# Fitting a minibinder to the loops of a DUF3828 protein

This site on a DUF3828 domain-containing protein from Rhodospirillales is mostly loop, with aspartates and exposed backbone scattered among hydrophobic side chains. A binder has to cover the nonpolar surface while compensating the polar groups for the water they lose. All structures and binding effects described here are computed, not measured.

Target sequence: MMLTNTLRAVLLAAGLALAACTAPAPGGFDSPQALLDDIYGQYADQPAGSGIDLAAPGIVARYFTPETAALIEADTARAKAANDVPVLDGDPFVGSQDWQITDLDKAVAKSAEPDKTMAIVKFMNYGQPAEVKLHLALSTKGWQIADIDWGYDTLTKILQE

Starting minibinder, 63 residues: MPPGFSYTIYFKKKLKEAKDEEAFEALMEEFEEEAAEQRSPEALGDMEALRRVLIRNFRRKMA

This is the structural model for those sequences.
Amino acid sequence: MMLTNTLRAVLLAAGLALAACTAPAPGGFDSPQALLDDIYGQYADQPAGSGIDLAAPGIVARYFTPETAALIEADTARAKAANDVPVLDGDPFVGSQDWQITDLDKAVAKSAEPDKTMAIVKFMNYGQPAEVKLHLALSTKGWQIADIDWGYDTLTKILQE
Amino acid sequence: MPPGFSYTIYFKKKLKEAKDEEAFEALMEEFEEEAAEQRSPEALGDMEALRRVLIRNFRRKMA
């Protein structure tokens, strides 16, 4: 059946293409700014719900320091094992479960420590002002996120409950 | 107080404090108000999963 084989080939190719579209880039981030540009370029002025898919293989480990990545992965594993929901139930990069990001501004703060800094990211989310602060650290994989501060809570705080 | 970032933490805390069916019904009314604010399919799906867990956990608590 020529049509059936063609349809199977298209489905397999579409599946591979989707996986490739979500695959992490090779290597780490050489600077805090490169990390911010990569992350927030996926959100700013993009369709609602656009951004990083933390469920994709390798993505948590790409963006988060090993300690923080372990906390995120433990939350996912606990929820799966217990037929429960994760504590991290929204997008940590924008601090929301439901988003459409406009007017985004990002800046890396000056730091006395060469292997740590903070970034301040401000934006409109569905027209409401929001701000997140990223604690950035240089690991053996390059610059990564050690914590995210949403004002009311932080990523590591909610994951260590 | 507003829910903050994690609806899971917020509503599970309220569930721990709920002592009877009346308190649970009030909690679920607040939950449904928050769920009604969600727009994306992913957010709606996450709220549906949390709804099922809250109902299941209350039934187990009262058993």
């Amino acid at each position: 059946m020529m049509l059936t084989n063609t349809l199977r080939a298209v489905l397999l190719a579409a599946g591979l293409a989707l996986a490739a579209c979500t695959a992490p880039a090779p290597g780490g981030f050489d600077s805090p700014q490169a990390l911010l540009d990569d992350i927030y370029g996926q959100y700013a002025d993009q369709p609602a719900g656009s951004g990083i898919d933390l469920a994709a293989p390798g993505i948590v480990a790409r963006y988060f320091t090993p300690e923080t990545a372990a906390l995120i992965e433990a939350d996912t594993a606990r929820a799966k094992a217990a037929n429960d929901v994760p504590v991290l139930d929204g997008d940590p990069f924008v601090g929301s479960q439901d988003w459409q990001i406009t007017d985004l501004d990002k800046a890396v703060a000056k730091s006395a420590e060469p292997d740590k800094t903070m970034a301040i990211v401000k934006f409109m989310n569905y027209g409401q002002p929001a701000e997140v602060k990223l604690h950035l650290a240089l690991s053996t994989k390059g610059w990564q996120i050690a914590d995210i501060d949403w004002g009311y809570d932080t990523l590591t705080k909610i994951l260590q409950e | 107080m507003p829910p903050g970032f994690s609806y899971t933490i917020y509503f599970k805390k309220k569930l721990k404090e709920a002592k009877d069916e009346e308190a649970f019904e009030a909690l679920m009314e607040e939950f449904e108000e928050e769920a009604a604010e969600q727009r994306s399919p992913e957010a709606l799906g996450d709220m549906e999963a949390l709804r099922r867990v809250l109902i299941r956990n209350f039934r187990r608590k009262m058993a």

The binder's N-terminal loop and first helix lie along target residues 84 to 97. The loop before its third helix meets target Asp98, and that helix runs toward target Asn83 and Asp84. Every change is made to the binder, in the working design: the best so far, initially the starting sequence.

## The binder's loops and third helix

The first design makes Arg39→Trp. This loop arginine rests against target Tyr126, and its backbone hydrogen-bonds to target Asp98. The change is expected to reduce affinity sharply, and the binder no longer has a reliable placement. A rigid indole probably cannot stand in for a flexible cation beside an acidic loop.

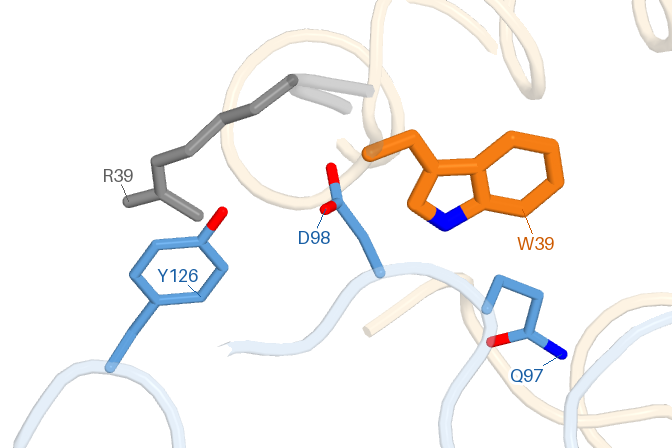
Arg39→Trp laid onto the earlier pose, with the old side chain gray, the new one orange, and target Gln97, Asp98 and Tyr126 blue. Dashes in these pictures mark polar contacts in a single prediction; some don't hold up in repeat predictions, and the text doesn't count them.

Phe5→Pro alters the N-terminal loop, where the phenyl ring nestles among target Leu88, Pro92, Trp150, Ile158 and nearby loop residues, and the backbone bonds to target Gln97. The design comes out far behind in the prediction, with no dependable binding mode. Proline removes both the aromatic ring and the amide hydrogen, and either loss could matter.

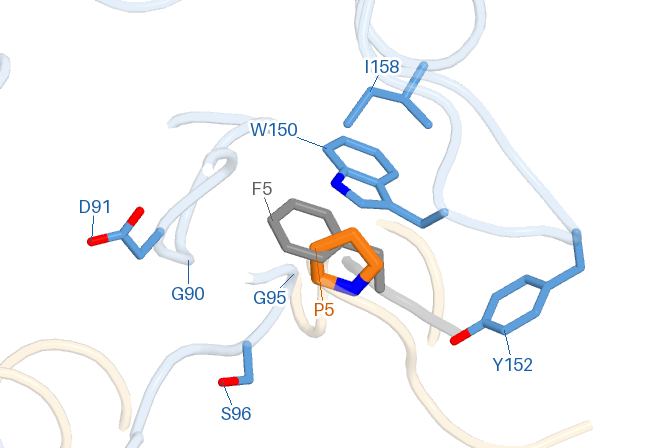
Phe5→Pro with target Gly90, Asp91, Gly95, Ser96, Trp150, Tyr152 and Ile158.

In the third helix, Arg56→Gln replaces a side chain that hydrogen-bonds to the backbone of target Asn83. This is predicted to destabilize the complex greatly. Gln56 makes no lasting contact, presumably for lack of reach. Binder Arg52 takes over the bond to Asn83, apparently without making up the loss.

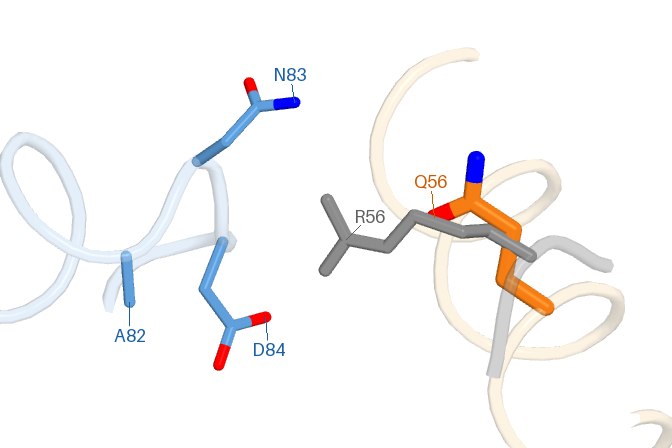
Arg56→Gln with target Ala82, Asn83 and Asp84.

Phe5→Ser puts a small hydroxyl side chain where the ring meets target Leu88 and Trp150. Predicted affinity falls steeply, and the binder's position becomes uncertain. Serine keeps the amide hydrogen, which suggests that the side chain's packing matters in its own right.

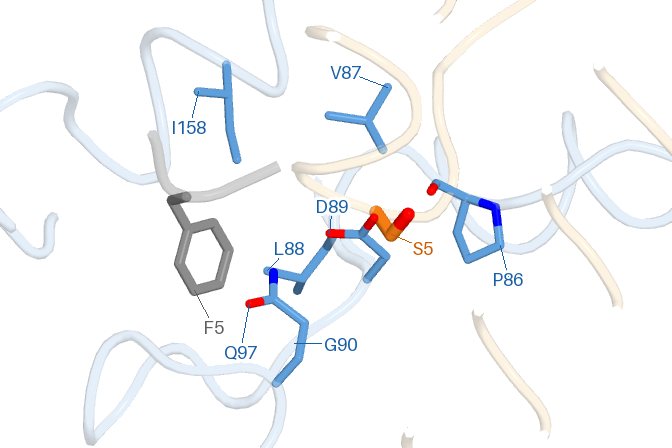
Phe5→Ser laid onto the earlier pose, with target residues including Leu88, Gly90, Gln97 and Ile158.

Leu50→Phe enlarges a third-helix residue that only grazes target Val85. The prediction puts it far behind and settles on no convincing complex. So slight a contact does not explain this, though the ring may disturb how the helix packs.

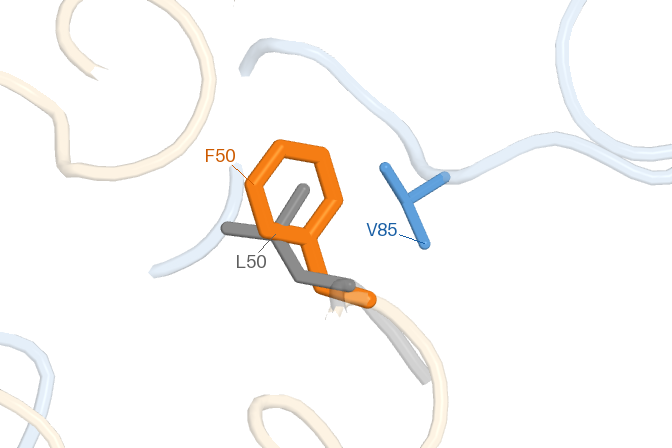
Leu50→Phe laid onto the earlier pose, beside target Val85.

Near the start of that helix, Ala43→Arg places a cation where a methyl group sits against target Asp98. A large loss of affinity is expected, and no trustworthy arrangement emerges. Despite the complementary charge, there may be too little room for arginine.

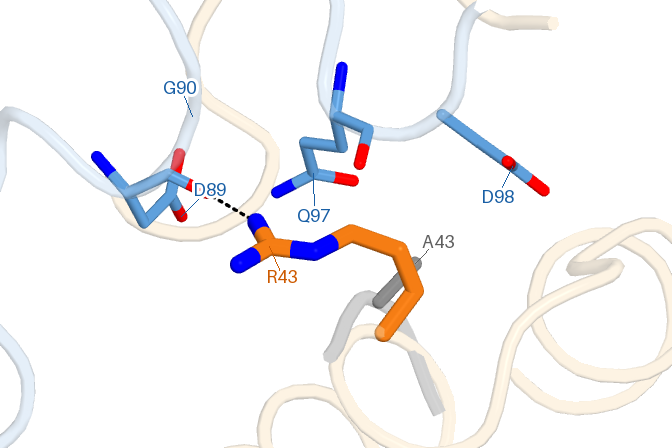
Ala43→Arg with target Asp89, Gly90, Gln97 and Asp98.

Phe5→Ile offers a branched aliphatic group to the pocket that the ring occupies between target Leu88, Pro92 and Trp150. It is predicted to destabilize the complex severely, leaving the docking unresolved. Hydrophobicity alone seems insufficient here.

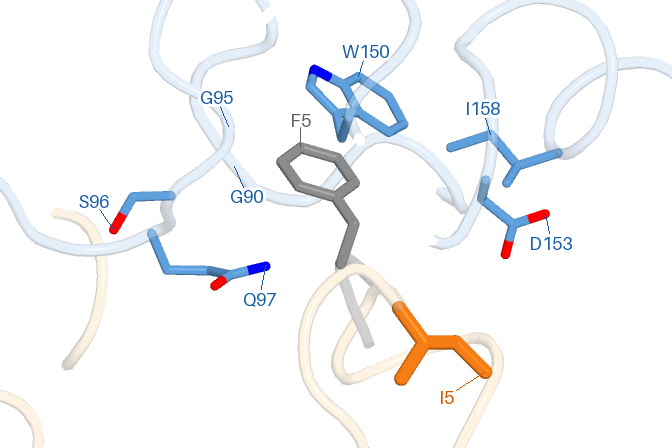
Phe5→Ile laid onto the earlier pose, with target residues including Gly90, Gly95, Trp150 and Ile158.

Leu50→Gln makes the residue at the fringe of target Val85 polar, at roughly the same size. This design comes out far behind in the prediction, and its contacts cannot be assigned reliably. The leucine's nonpolar character may help support the binder's own fold.

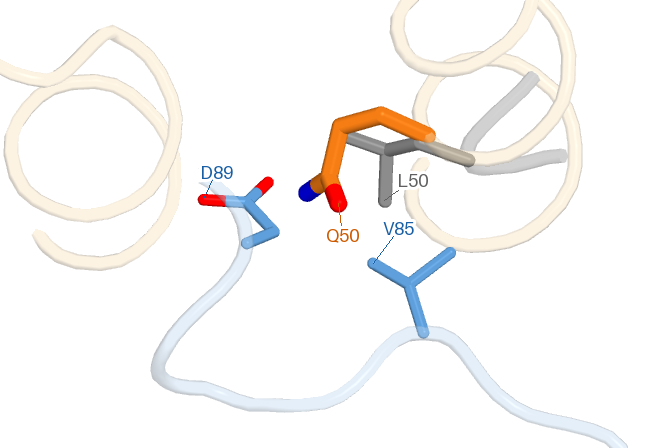
Leu50→Gln with target Val85 and Asp89.

Ala43→Lys swaps the methyl against target Asp98 for a slender chain ending in an amine. The change is expected to reduce affinity greatly, and the binder finds no clear seat. As with arginine, the added length probably costs more than the charge can return.

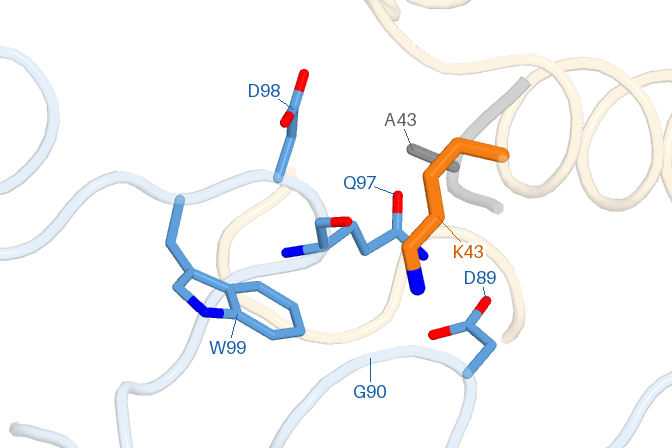
Ala43→Lys with target Asp89, Gly90, Gln97, Asp98 and Trp99.

Phe5→Leu replaces the ring beside target Leu88 and Trp150 with a hydrophobe that branches at the same carbon. The complex is predicted to be much less stable, with no well-defined geometry. Taken together, the substitutions suggest that this glycine-lined pocket needs a broad, flat aromatic face.

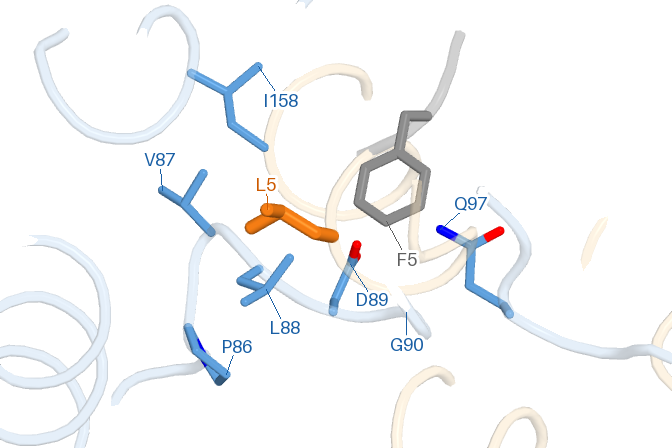
Phe5→Leu laid onto the earlier pose, with target residues including Leu88, Gly90, Gln97 and Ile158.

Arg39→Val puts a compact side chain at the loop position touching target Tyr126 and Asp98. It falls far behind in the prediction, without a credible placement. Valine and tryptophan differ greatly in size, so the likelier common cause is the loss of arginine's charge or flexible reach. The starting sequence remains the working design.

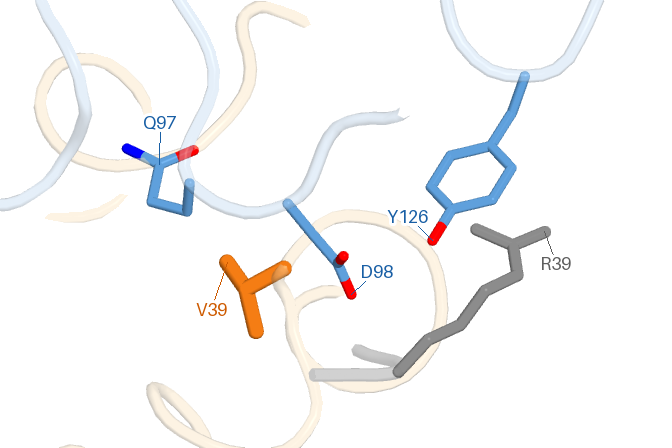
Arg39→Val laid onto the earlier pose, with target Gln97, Asp98 and Tyr126.

Glu42→Arg reverses the charge of a third-helix residue that has no persistent contact with the target. This is expected to enhance affinity, and it joins the working design. Arg42 lies against target Trp99, possibly in a cation–π interaction. Replacing a carboxylate near such an acidic surface may also relieve repulsion.

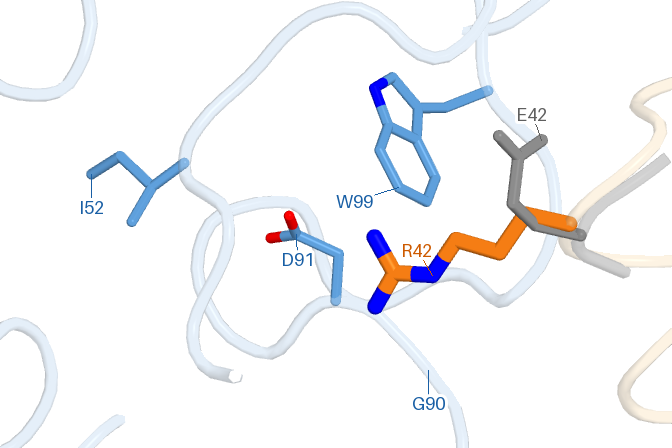
Glu42→Arg with target Ile52, Gly90, Asp91 and Trp99.

## The entrance to the first helix

Thr8→Ile keeps the β-branch but removes the hydroxyl. The threonine lies along target Val85, Pro86 and Val87, hydrogen-bonding to the Pro86 backbone and, through both side chain and backbone, to target Asp89. The change is predicted to destabilize the complex greatly, and no reliable pose survives. Isoleucine probably leaves those polar groups covered but short of partners.

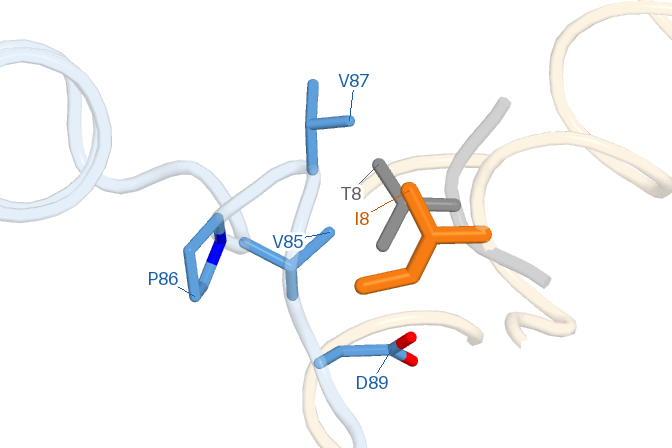
Thr8→Ile with target Val85, Pro86, Val87 and Asp89.

Ser6→Phe replaces a loop hydroxyl that, in the working design, bonds to the target's Val87 backbone and Asp89. The design comes out behind in the prediction. The new ring reaches target Trp150, Tyr152 and Ile158, but binder Phe5 loses its packing with Ile158, and binder Thr8 with target Pro86. The added surface seems not to repay the lost hydrogen bonds and disturbed neighbors, and serine stays.

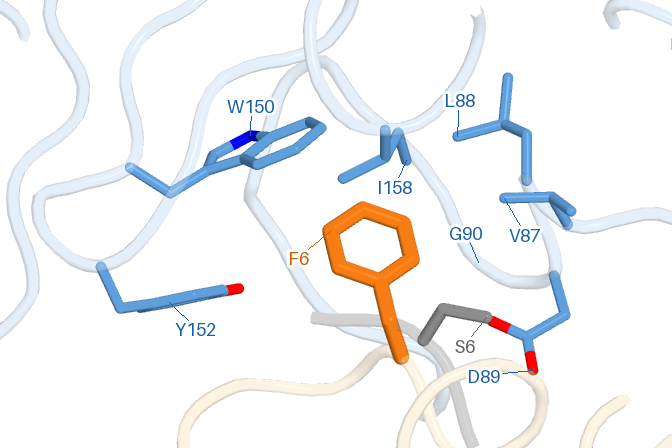
Ser6→Phe with target residues including Val87, Asp89, Trp150, Tyr152 and Ile158.

## The helix faces, from target Val85 and Val87 to Asp98

Leu50→Met puts an unbranched hydrophobe where leucine just brushes target Val85. Predicted affinity is essentially unchanged, so leucine is retained. Methionine makes fuller contact with Val85 to no evident benefit. The position appears to accept a pliable nonpolar chain more readily than a ring or an amide.

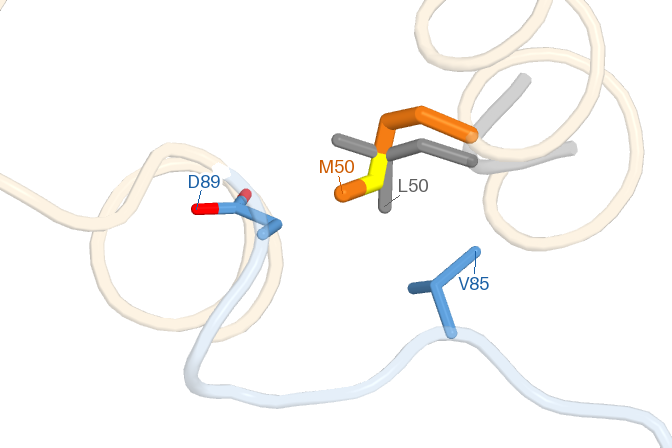
Leu50→Met with target Val85 and Asp89.

Ile9→Leu moves the branch point of a first-helix side chain resting on target Val87 and Ile158. It is predicted to stabilize the complex and is carried forward alongside Arg42. Leucine keeps the same partners, while binder Ser40 gains a hydrogen bond to target Asp98 and binder Val53 now meets target Val85. The binder may seat better overall, perhaps helped by leucine's greater helix propensity.

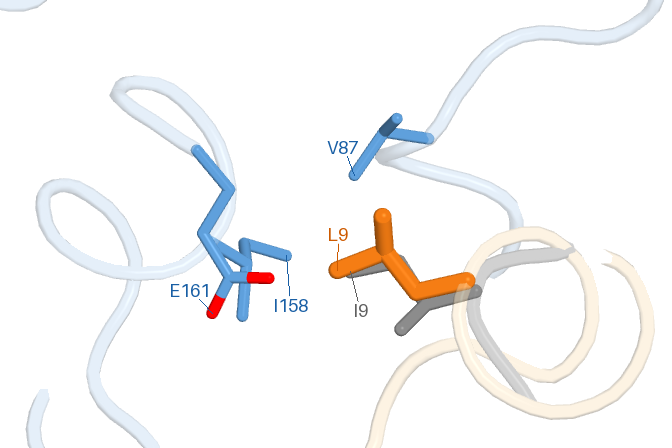
Ile9→Leu with target Val87, Ile158 and Glu161.

Ala43→Ser adds a hydroxyl to the methyl facing target Asp98. The design comes out about level in the prediction, and alanine stays. Ser43 leans on target Gln97 instead, and Asp98 gains packing from binder Arg39 but loses its side-chain bond from binder Ser40. This looks like an even trade, consistent with small size being the main requirement here.

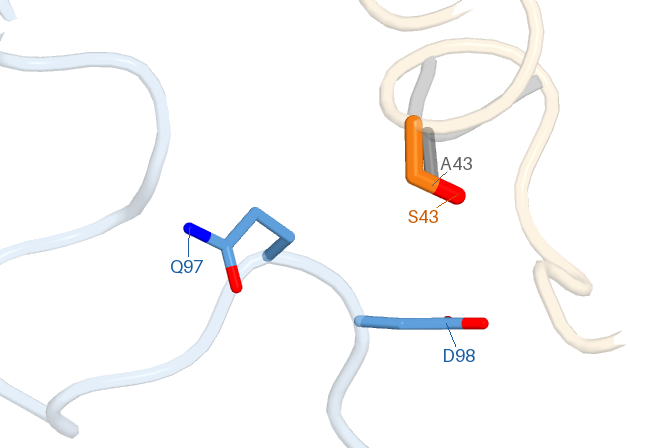
Ala43→Ser with target Gln97 and Asp98.

Leu9→Lys introduces a charge at the contact with target Val87 and Ile158. The change is expected to reduce affinity and is not kept. Lysine still lies against Val87, but exchanges packing on Ile158 for a hydrogen bond to its backbone. That bond probably cannot offset the lost nonpolar contact and the cost of desolvating the amine.

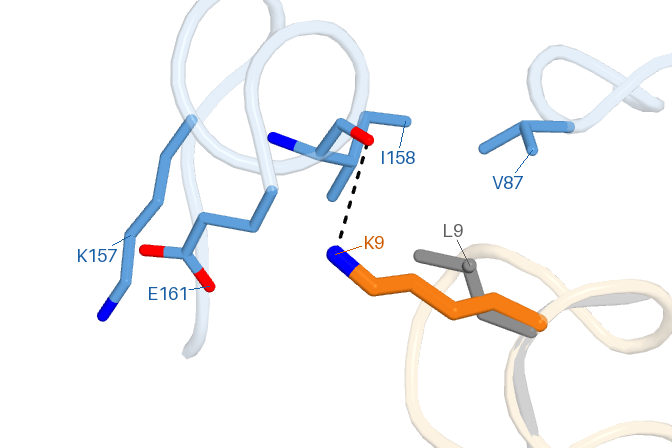
Leu9→Lys with target Val87, Lys157, Ile158 and Glu161.

Ala49→Leu extends a third-helix residue that scarcely reaches target Val85. It comes out behind the working design in the prediction. Leu49 contacts target Asp84 and Val85, but binder Val53 loses Val85 and binder Ala43 loses target Asp98. The extra bulk may prop the helix away from its other partners.

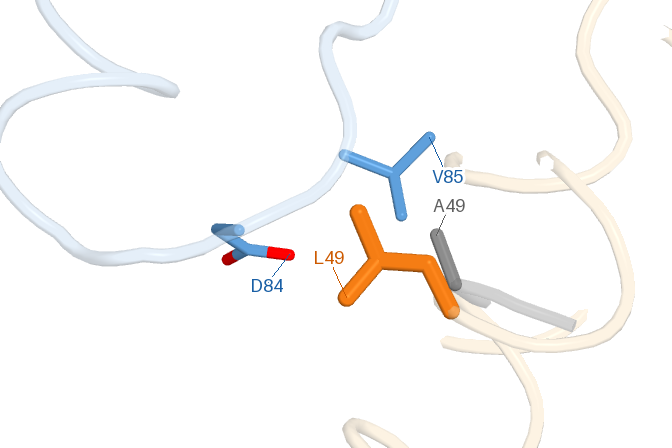
Ala49→Leu with target Asp84 and Val85.

## The interface as a whole

The best design carries Glu42→Arg and Ile9→Leu. It comes out far ahead of the start in the prediction, with a confidently modelled interface.

Final sequence: MPPGFSYTLYFKKKLKEAKDEEAFEALMEEFEEEAAEQRSPRALGDMEALRRVLIRNFRRKMA

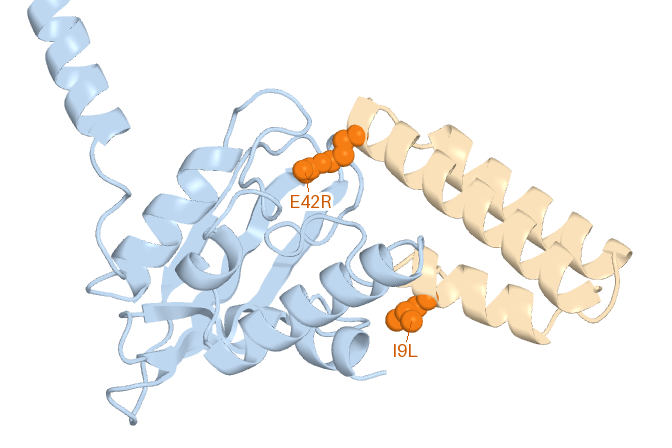
The final complex, with the target pale blue, the binder pale orange, and the changed side chains Leu9 and Arg42 as orange spheres.

The predictions favor a binder anchored by Phe5 in the target's Leu88, Pro92 and Trp150 pocket, with the small hydroxyl residues Ser6 and Thr8 bonding to target Asp89 and the nearby backbone. At binder position 9 they prefer a hydrophobe against target Val87 and Ile158, leucine over isoleucine. They favor arginine at binder position 39, by target Tyr126 and Asp98, and at 56, reaching the target's Asn83 backbone. Arginine is also preferred at 42, although its packing with target Trp99 is not among the final design's steady contacts, so the benefit may be mainly electrostatic.

Along the binder's third helix, the predictions favor small residues at 43 and 49 and a flexible nonpolar one at 50. They disfavor losing the aromatic anchor, placing a long cation at 43 simply because an aspartate is near, and adding bulk that gains local contact at the expense of contacts already in place.